Target, a GNAT family N-acetyltransferase from the Bacteroidota/Chlorobiota group: MTVRKSTLEDIAQLAVLFDRYRVFYNKESDVENAAIFLSERIESRDSEIFVAEAEDGVLAGFVQLYPLFSSTRMKRLWLLNDLYVDPRYRGKHVSVMLIDRAKQLVKETNAVGLILETTKSNVVGNTLYPRTGFTLDEEHNYYSWGE

Starting binder, a minibinder of 73 residues: RVERYKRALLIYAEASKDFTDEDKRRLASASSEDELIEAIREILSNPDRSRRALFAFLIILPRLEGERFRRLQ

The site is mostly helical. One stretch of the target contributes L8, E9, I11, A12, Q13 and V16, and another contributes V31, E32, N33, A35, I36 and S39. The target's strand residue E53 and loop residues D30 and E55 to V58 complete a surface that mixes nonpolar side chains with acidic ones. The binder meets it with helix 1, the loop that follows, and helix 4.

All structures and binding outcomes here are computed predictions, not measurements. Each trial makes one mutation in the parent sequence, meaning the best design so far.

## Trial 1: R7H

R7H brings a predicted decline in affinity from the parent sequence. In binder helix 1, R7 donates a hydrogen bond to the backbone of target D56. Histidine loses that bond and rests against target V58 instead. The long, positive arginine probably suits this acidic loop better than a short, mostly neutral ring.

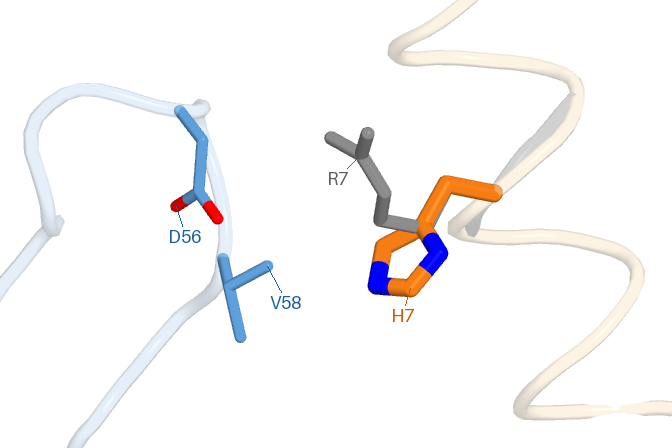
R7H near target D56 and V58, with the old side chain in gray, the new one in orange and target residues in blue. In every panel, a dashed line is a polar contact in that particular model; only those that persist from model to model count as bonds in the text.

## Trial 2: Y12W

Computed against the parent, Y12W is negative for binding. Y12, in binder helix 1, lies against target A12 and V31. Tryptophan keeps both and also reaches target A15, E32 and A35. Elsewhere, binder Y5 gains a hydrogen bond to target E9, while binder A8 leaves target Q13 and binder I60 leaves target E9. The larger ring may be displacing the surrounding interface, so touching more residues need not mean fitting better.

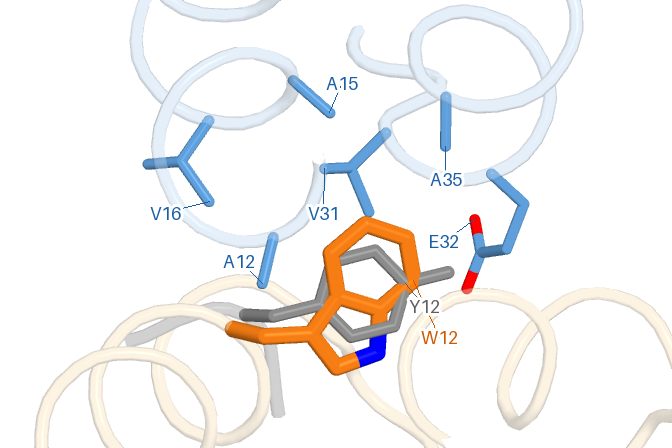
Y12W beside target A12, A15, V16, V31, E32 and A35.

## Trial 3: L58N

L58N makes no real difference to predicted complex formation. Position 58 is in binder helix 4, but neither leucine nor asparagine holds a lasting contact with the target, which probably explains why a polar replacement is tolerated. The parent keeps L58.

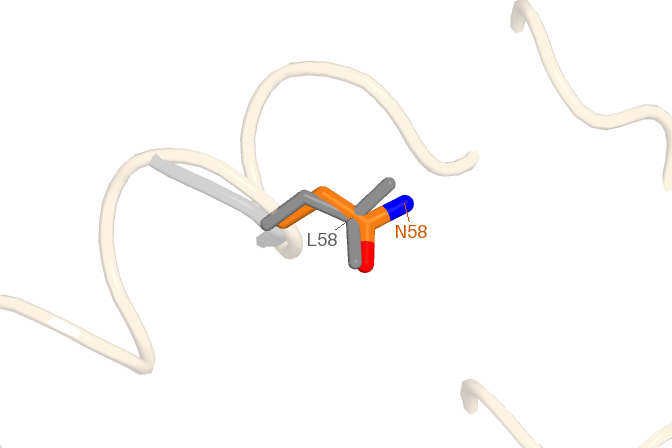
L58N, with no target residue close enough to draw.

## Trial 4: A56P

Predicted affinity with A56P is an improvement over the parent. Both alanine and proline at this position in binder helix 4 sit against target A12. Nearby, binder R63 gains a salt bridge to target E9, and binder I60 loses its contact with that glutamate.

Proline usually strains a helix, but its compact nonpolar ring may fit well against the small target alanine, or subtly adjust how the helix lies. The contacts do not settle which. A56P is carried into the parent sequence.

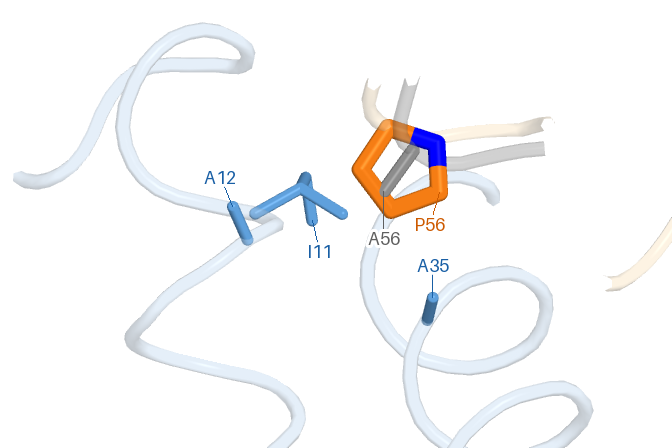
A56P beside target I11, A12 and A35.

## Trial 5: I11Q

For I11Q, the computed effect on binding is negative. I11 of binder helix 1 packs against target Q13 and V16, whereas glutamine only grazes them. Binder A15 shifts from target V16 to V31, and target I11 exchanges its contact with binder I59 for one with binder P56. A branched hydrocarbon probably covers the target's valine better than a flexible, polar amide does.

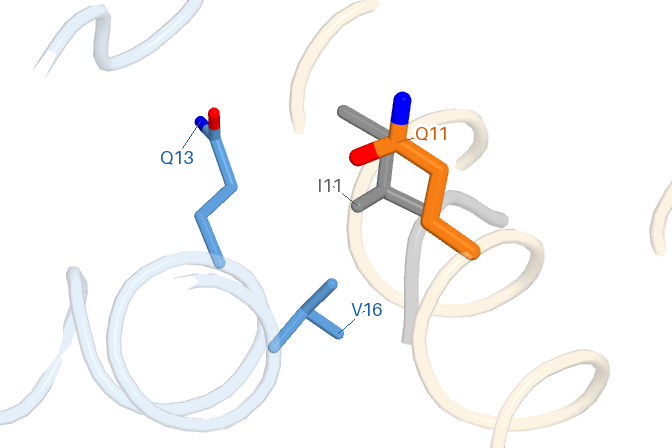
I11Q beside target Q13 and V16.

## Trial 6: R63K

R63K leaves modelled complex formation essentially unchanged. In binder helix 4, R63 both lies against target E9 and forms a salt bridge with it. Lysine, also long and positive, does the same two jobs. The parent retains arginine.

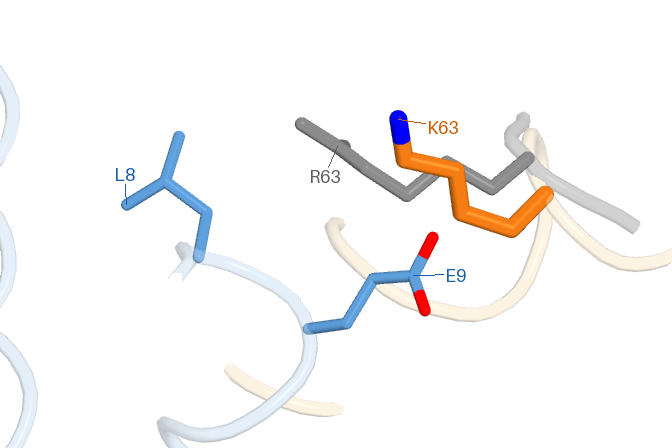
R63K near target L8 and E9.

## Trial 7: I59P

With I59P, predicted affinity falls below that of the parent. I59 of binder helix 4 covers target L8 and I11, a nonpolar pair. Proline keeps target I11 but trades L8 for E9. Binder Y12 picks up target A15, V16 and A35, while three contacts disappear: binder A15 with target V16, the hydrogen bond from binder R52 to target N33, and the packing of binder R63 on target E9.

The shorter side chain probably leaves target L8 poorly covered, and a second proline so close to binder P56 may distort the helix.

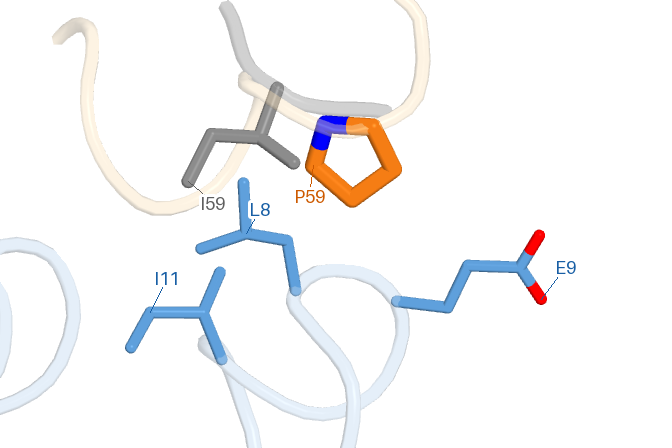
I59P beside target L8, E9 and I11.

## Trial 8: P56L

The computed outcome of P56L is strongly negative for binding. Leucine keeps proline's contact with target A12 and extends to target I11. However, binder I59 loses both target L8 and I11, and binder A8 loses target Q13. New contacts from binder Y12 to target A15 and from binder A15 to target V31 do not compensate.

Taken with the alanine and proline results, this suggests that position 56 has room only for a compact side chain. Leucine may wedge the surfaces apart at the expense of binder I59.

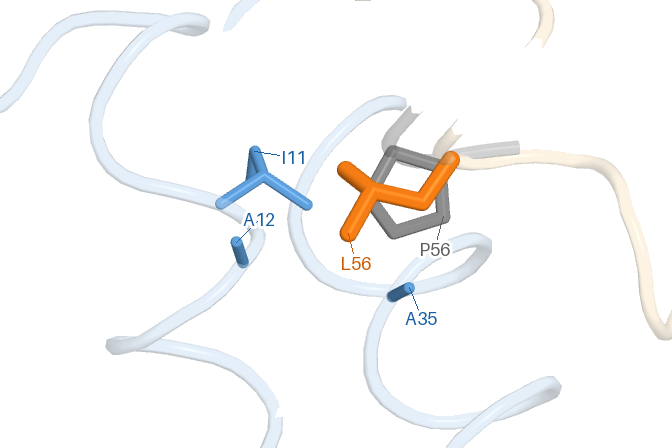
P56L beside target I11, A12 and A35.

## Trial 9: F55L

F55L yields a gain in predicted complex formation. F55 of binder helix 4 lies across target A35, I36 and S39. Leucine keeps the two nonpolar partners and gives up the serine. A smaller aliphatic side chain may settle against this patch more comfortably than a rigid ring, although the contacts alone do not explain the gain. F55L joins A56P in the parent sequence.

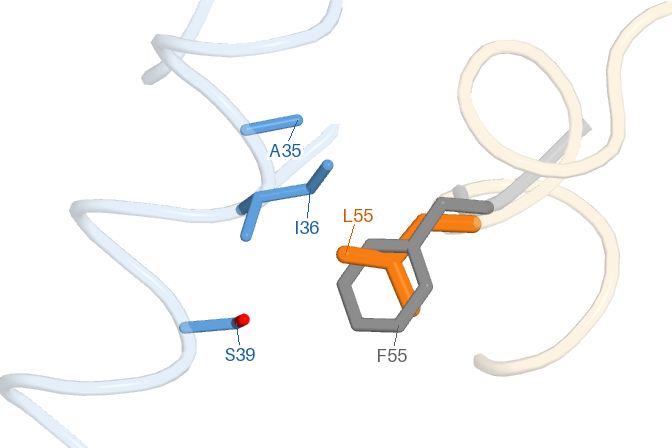
F55L beside target A35, I36 and S39.

## Trial 10: R63K

On the parent that now carries L55, R63K shows no departure in predicted affinity. This time lysine stays against target E9 without forming the salt bridge that arginine makes. The ion pair therefore appears to contribute little. R63 remains.

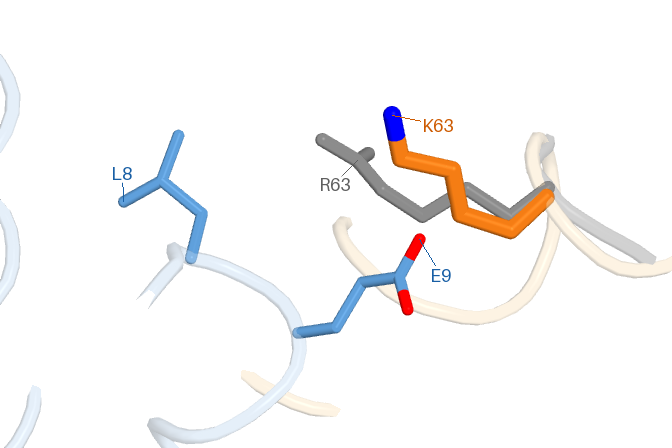
R63K near target L8 and E9.

## Trial 11: R4E

Computed against the parent, R4E is flat for binding. R4, early in binder helix 1, forms a salt bridge with target E53. Glutamate loses it and only brushes target D56 and G57, and binder Y5 also loses its hydrogen bond to target E9. Tolerance of a charge reversal suggests that these polar links are dispensable, perhaps because water competes for them. The parent keeps R4.

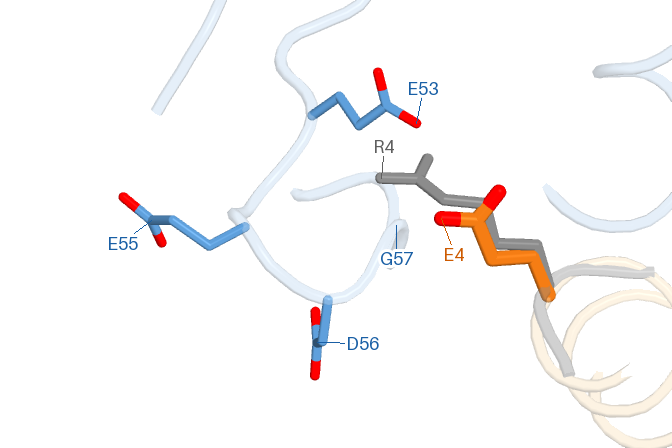
R4E near target E53, E55, D56 and G57.

## Trial 12: K17S

K17S has no appreciable consequence for predicted complex formation. Position 17 is in the binder loop after helix 1, where lysine and serine each make only glancing contact with target E32. Neither length nor charge seems to be put to use here, and K17 stays.

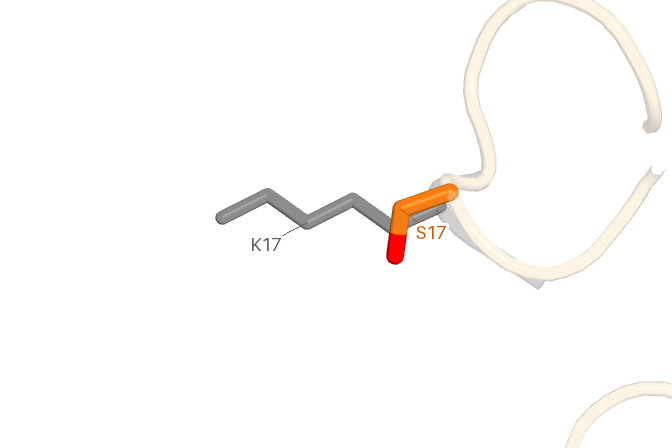
K17S, with no target residue near enough to be shown.

## Trial 13: D18K

Predicted affinity with D18K stays level with the parent. In the same binder loop, D18 places a negative charge near target E32, and lysine converts that pairing into a salt bridge. This looks favorable, but solvent screening and the cost of ordering a flexible lysine may cancel the benefit. The mutation is not carried forward.

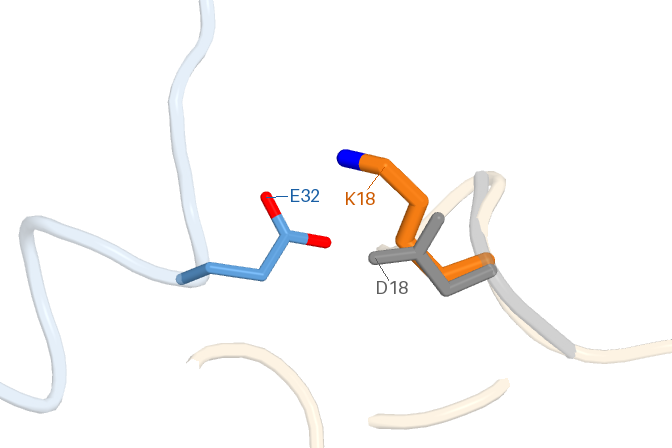
D18K beside target E32.

## Trial 14: Y12Q

For Y12Q, the computed effect on binding is a large loss. Binder Y12 spans target A12 and V31, whereas glutamine touches only the alanine. The smaller, polar side chain probably leaves the valine uncovered and lacks the broad face that lets tyrosine connect the two helical stretches of the site.

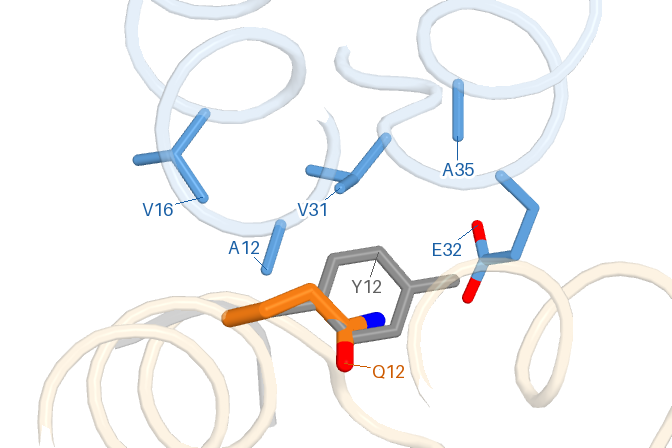
Y12Q beside target A12, V16, V31, E32 and A35.

## Trial 15: L9F

L9F produces a loss in modelled complex formation. L9 of binder helix 1 scarcely reaches target A12, while phenylalanine packs against it. Binder P56 gains target I11 and binder I60 gains target E9, but binder Y5 no longer rests on that glutamate. The contacts give no clear cause. One possibility is crowding, since binder Y12 and P56 already meet the same target alanine.

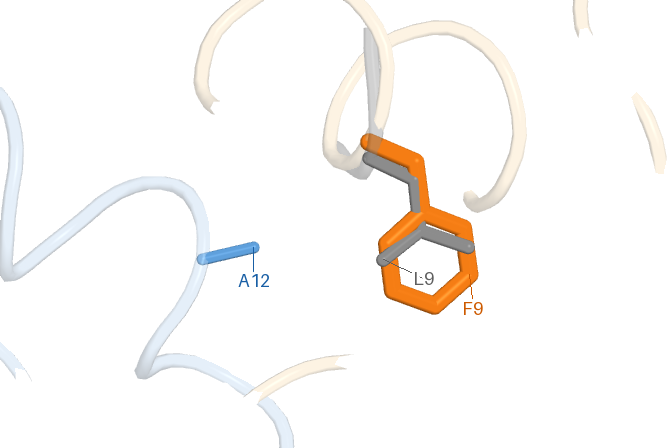
L9F beside target A12.

## Trial 16: Y12R

Y12R brings a predicted drop in affinity relative to the parent. Arginine preserves tyrosine's contacts with target A12 and V31. Binder R7 gains contact with target V58, but binder S16 loses its hydrogen bond to target E32.

Reaching the valine may explain why arginine costs less than glutamine, though a flexible, charged chain is probably a poor substitute for a ring on this nonpolar patch. Since tryptophan is also predicted to weaken binding, size and shape appear to matter along with aromatic character.

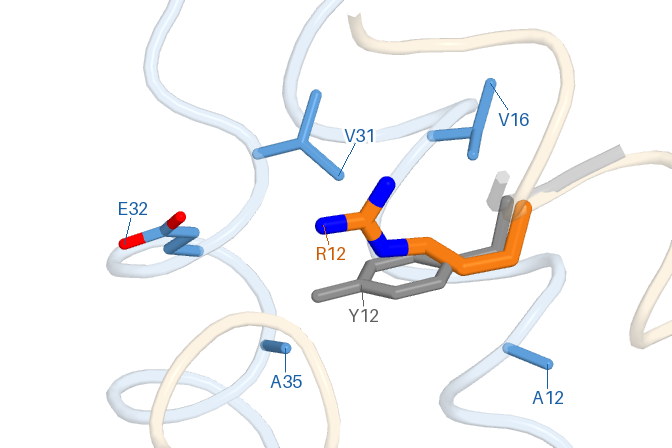
Y12R beside target A12, V16, V31, E32 and A35.

## Trial 17: R63M

The computed outcome of R63M is neutral for binding. Methionine lies against target E9 as arginine does, but cannot form a salt bridge. Together with the lysine results, this suggests that a long side chain serves at binder position 63 with or without a charge. The parent keeps R63.

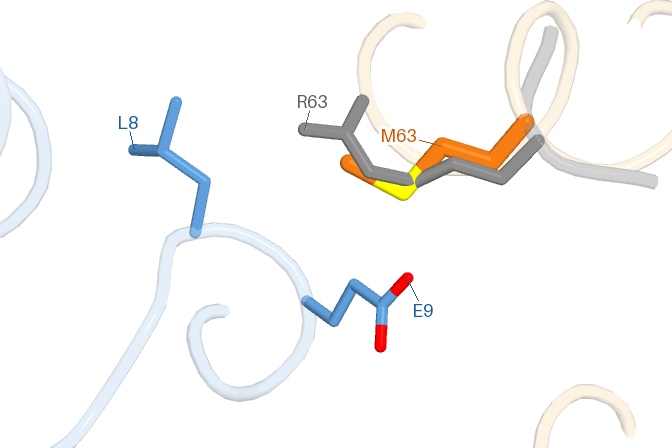
R63M near target L8 and E9.

## Trial 18: L44V

L44V leaves predicted complex formation about where it was. The position is in binder helix 3, and neither leucine nor valine makes sustained contact with the target. A conservative change outside the interface would be expected to matter little, and L44 is retained.

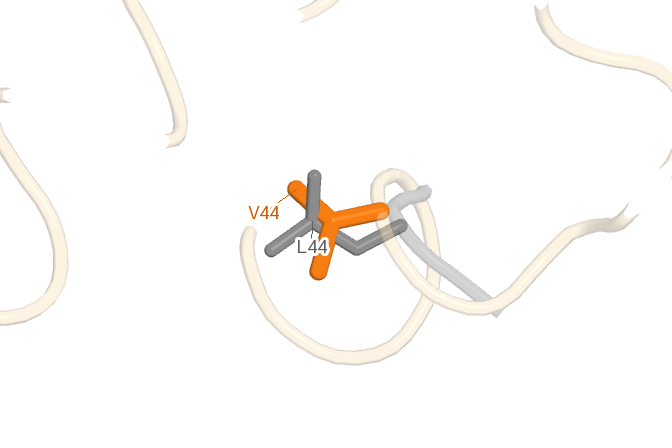
L44V, with no target residue within drawing range.

## What the predictions favor

The best design overall carries A56P and F55L. It is predicted to bind far better than the starting binder, and its interface is modelled with confidence.

Final binder: RVERYKRALLIYAEASKDFTDEDKRRLASASSEDELIEAIREILSNPDRSRRALLPFLIILPRLEGERFRRLQ

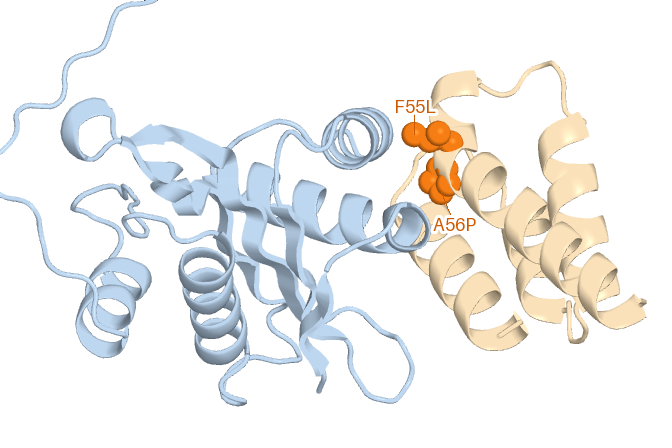
The whole final complex, with the target in pale blue, the binder in pale orange and the side chains that differ from the start as orange spheres.

The predictions favor closely fitted nonpolar packing. In binder helix 1, that means isoleucine at position 11 against target Q13 and V16, and tyrosine at position 12 across target A12 and V31. In binder helix 4, it means leucine at 55 against target A35 and I36, a compact residue at 56 against target A12, with proline preferred to alanine, and isoleucine at 59 over target L8 and I11.

Among the polar contacts tested, the predictions favor keeping binder R7, with its hydrogen bond to the backbone of target D56. Charge changes at binder positions 4, 17, 18 and 63 make little computed difference. Binder R52 engages target D30, E32, N33 and I36, but its importance is untested.

The changes to avoid, by these predictions, are extra bulk at binder positions 9, 12 and 56, flexible polar or charged replacements at 11 and 12, histidine at 7, and proline at 59.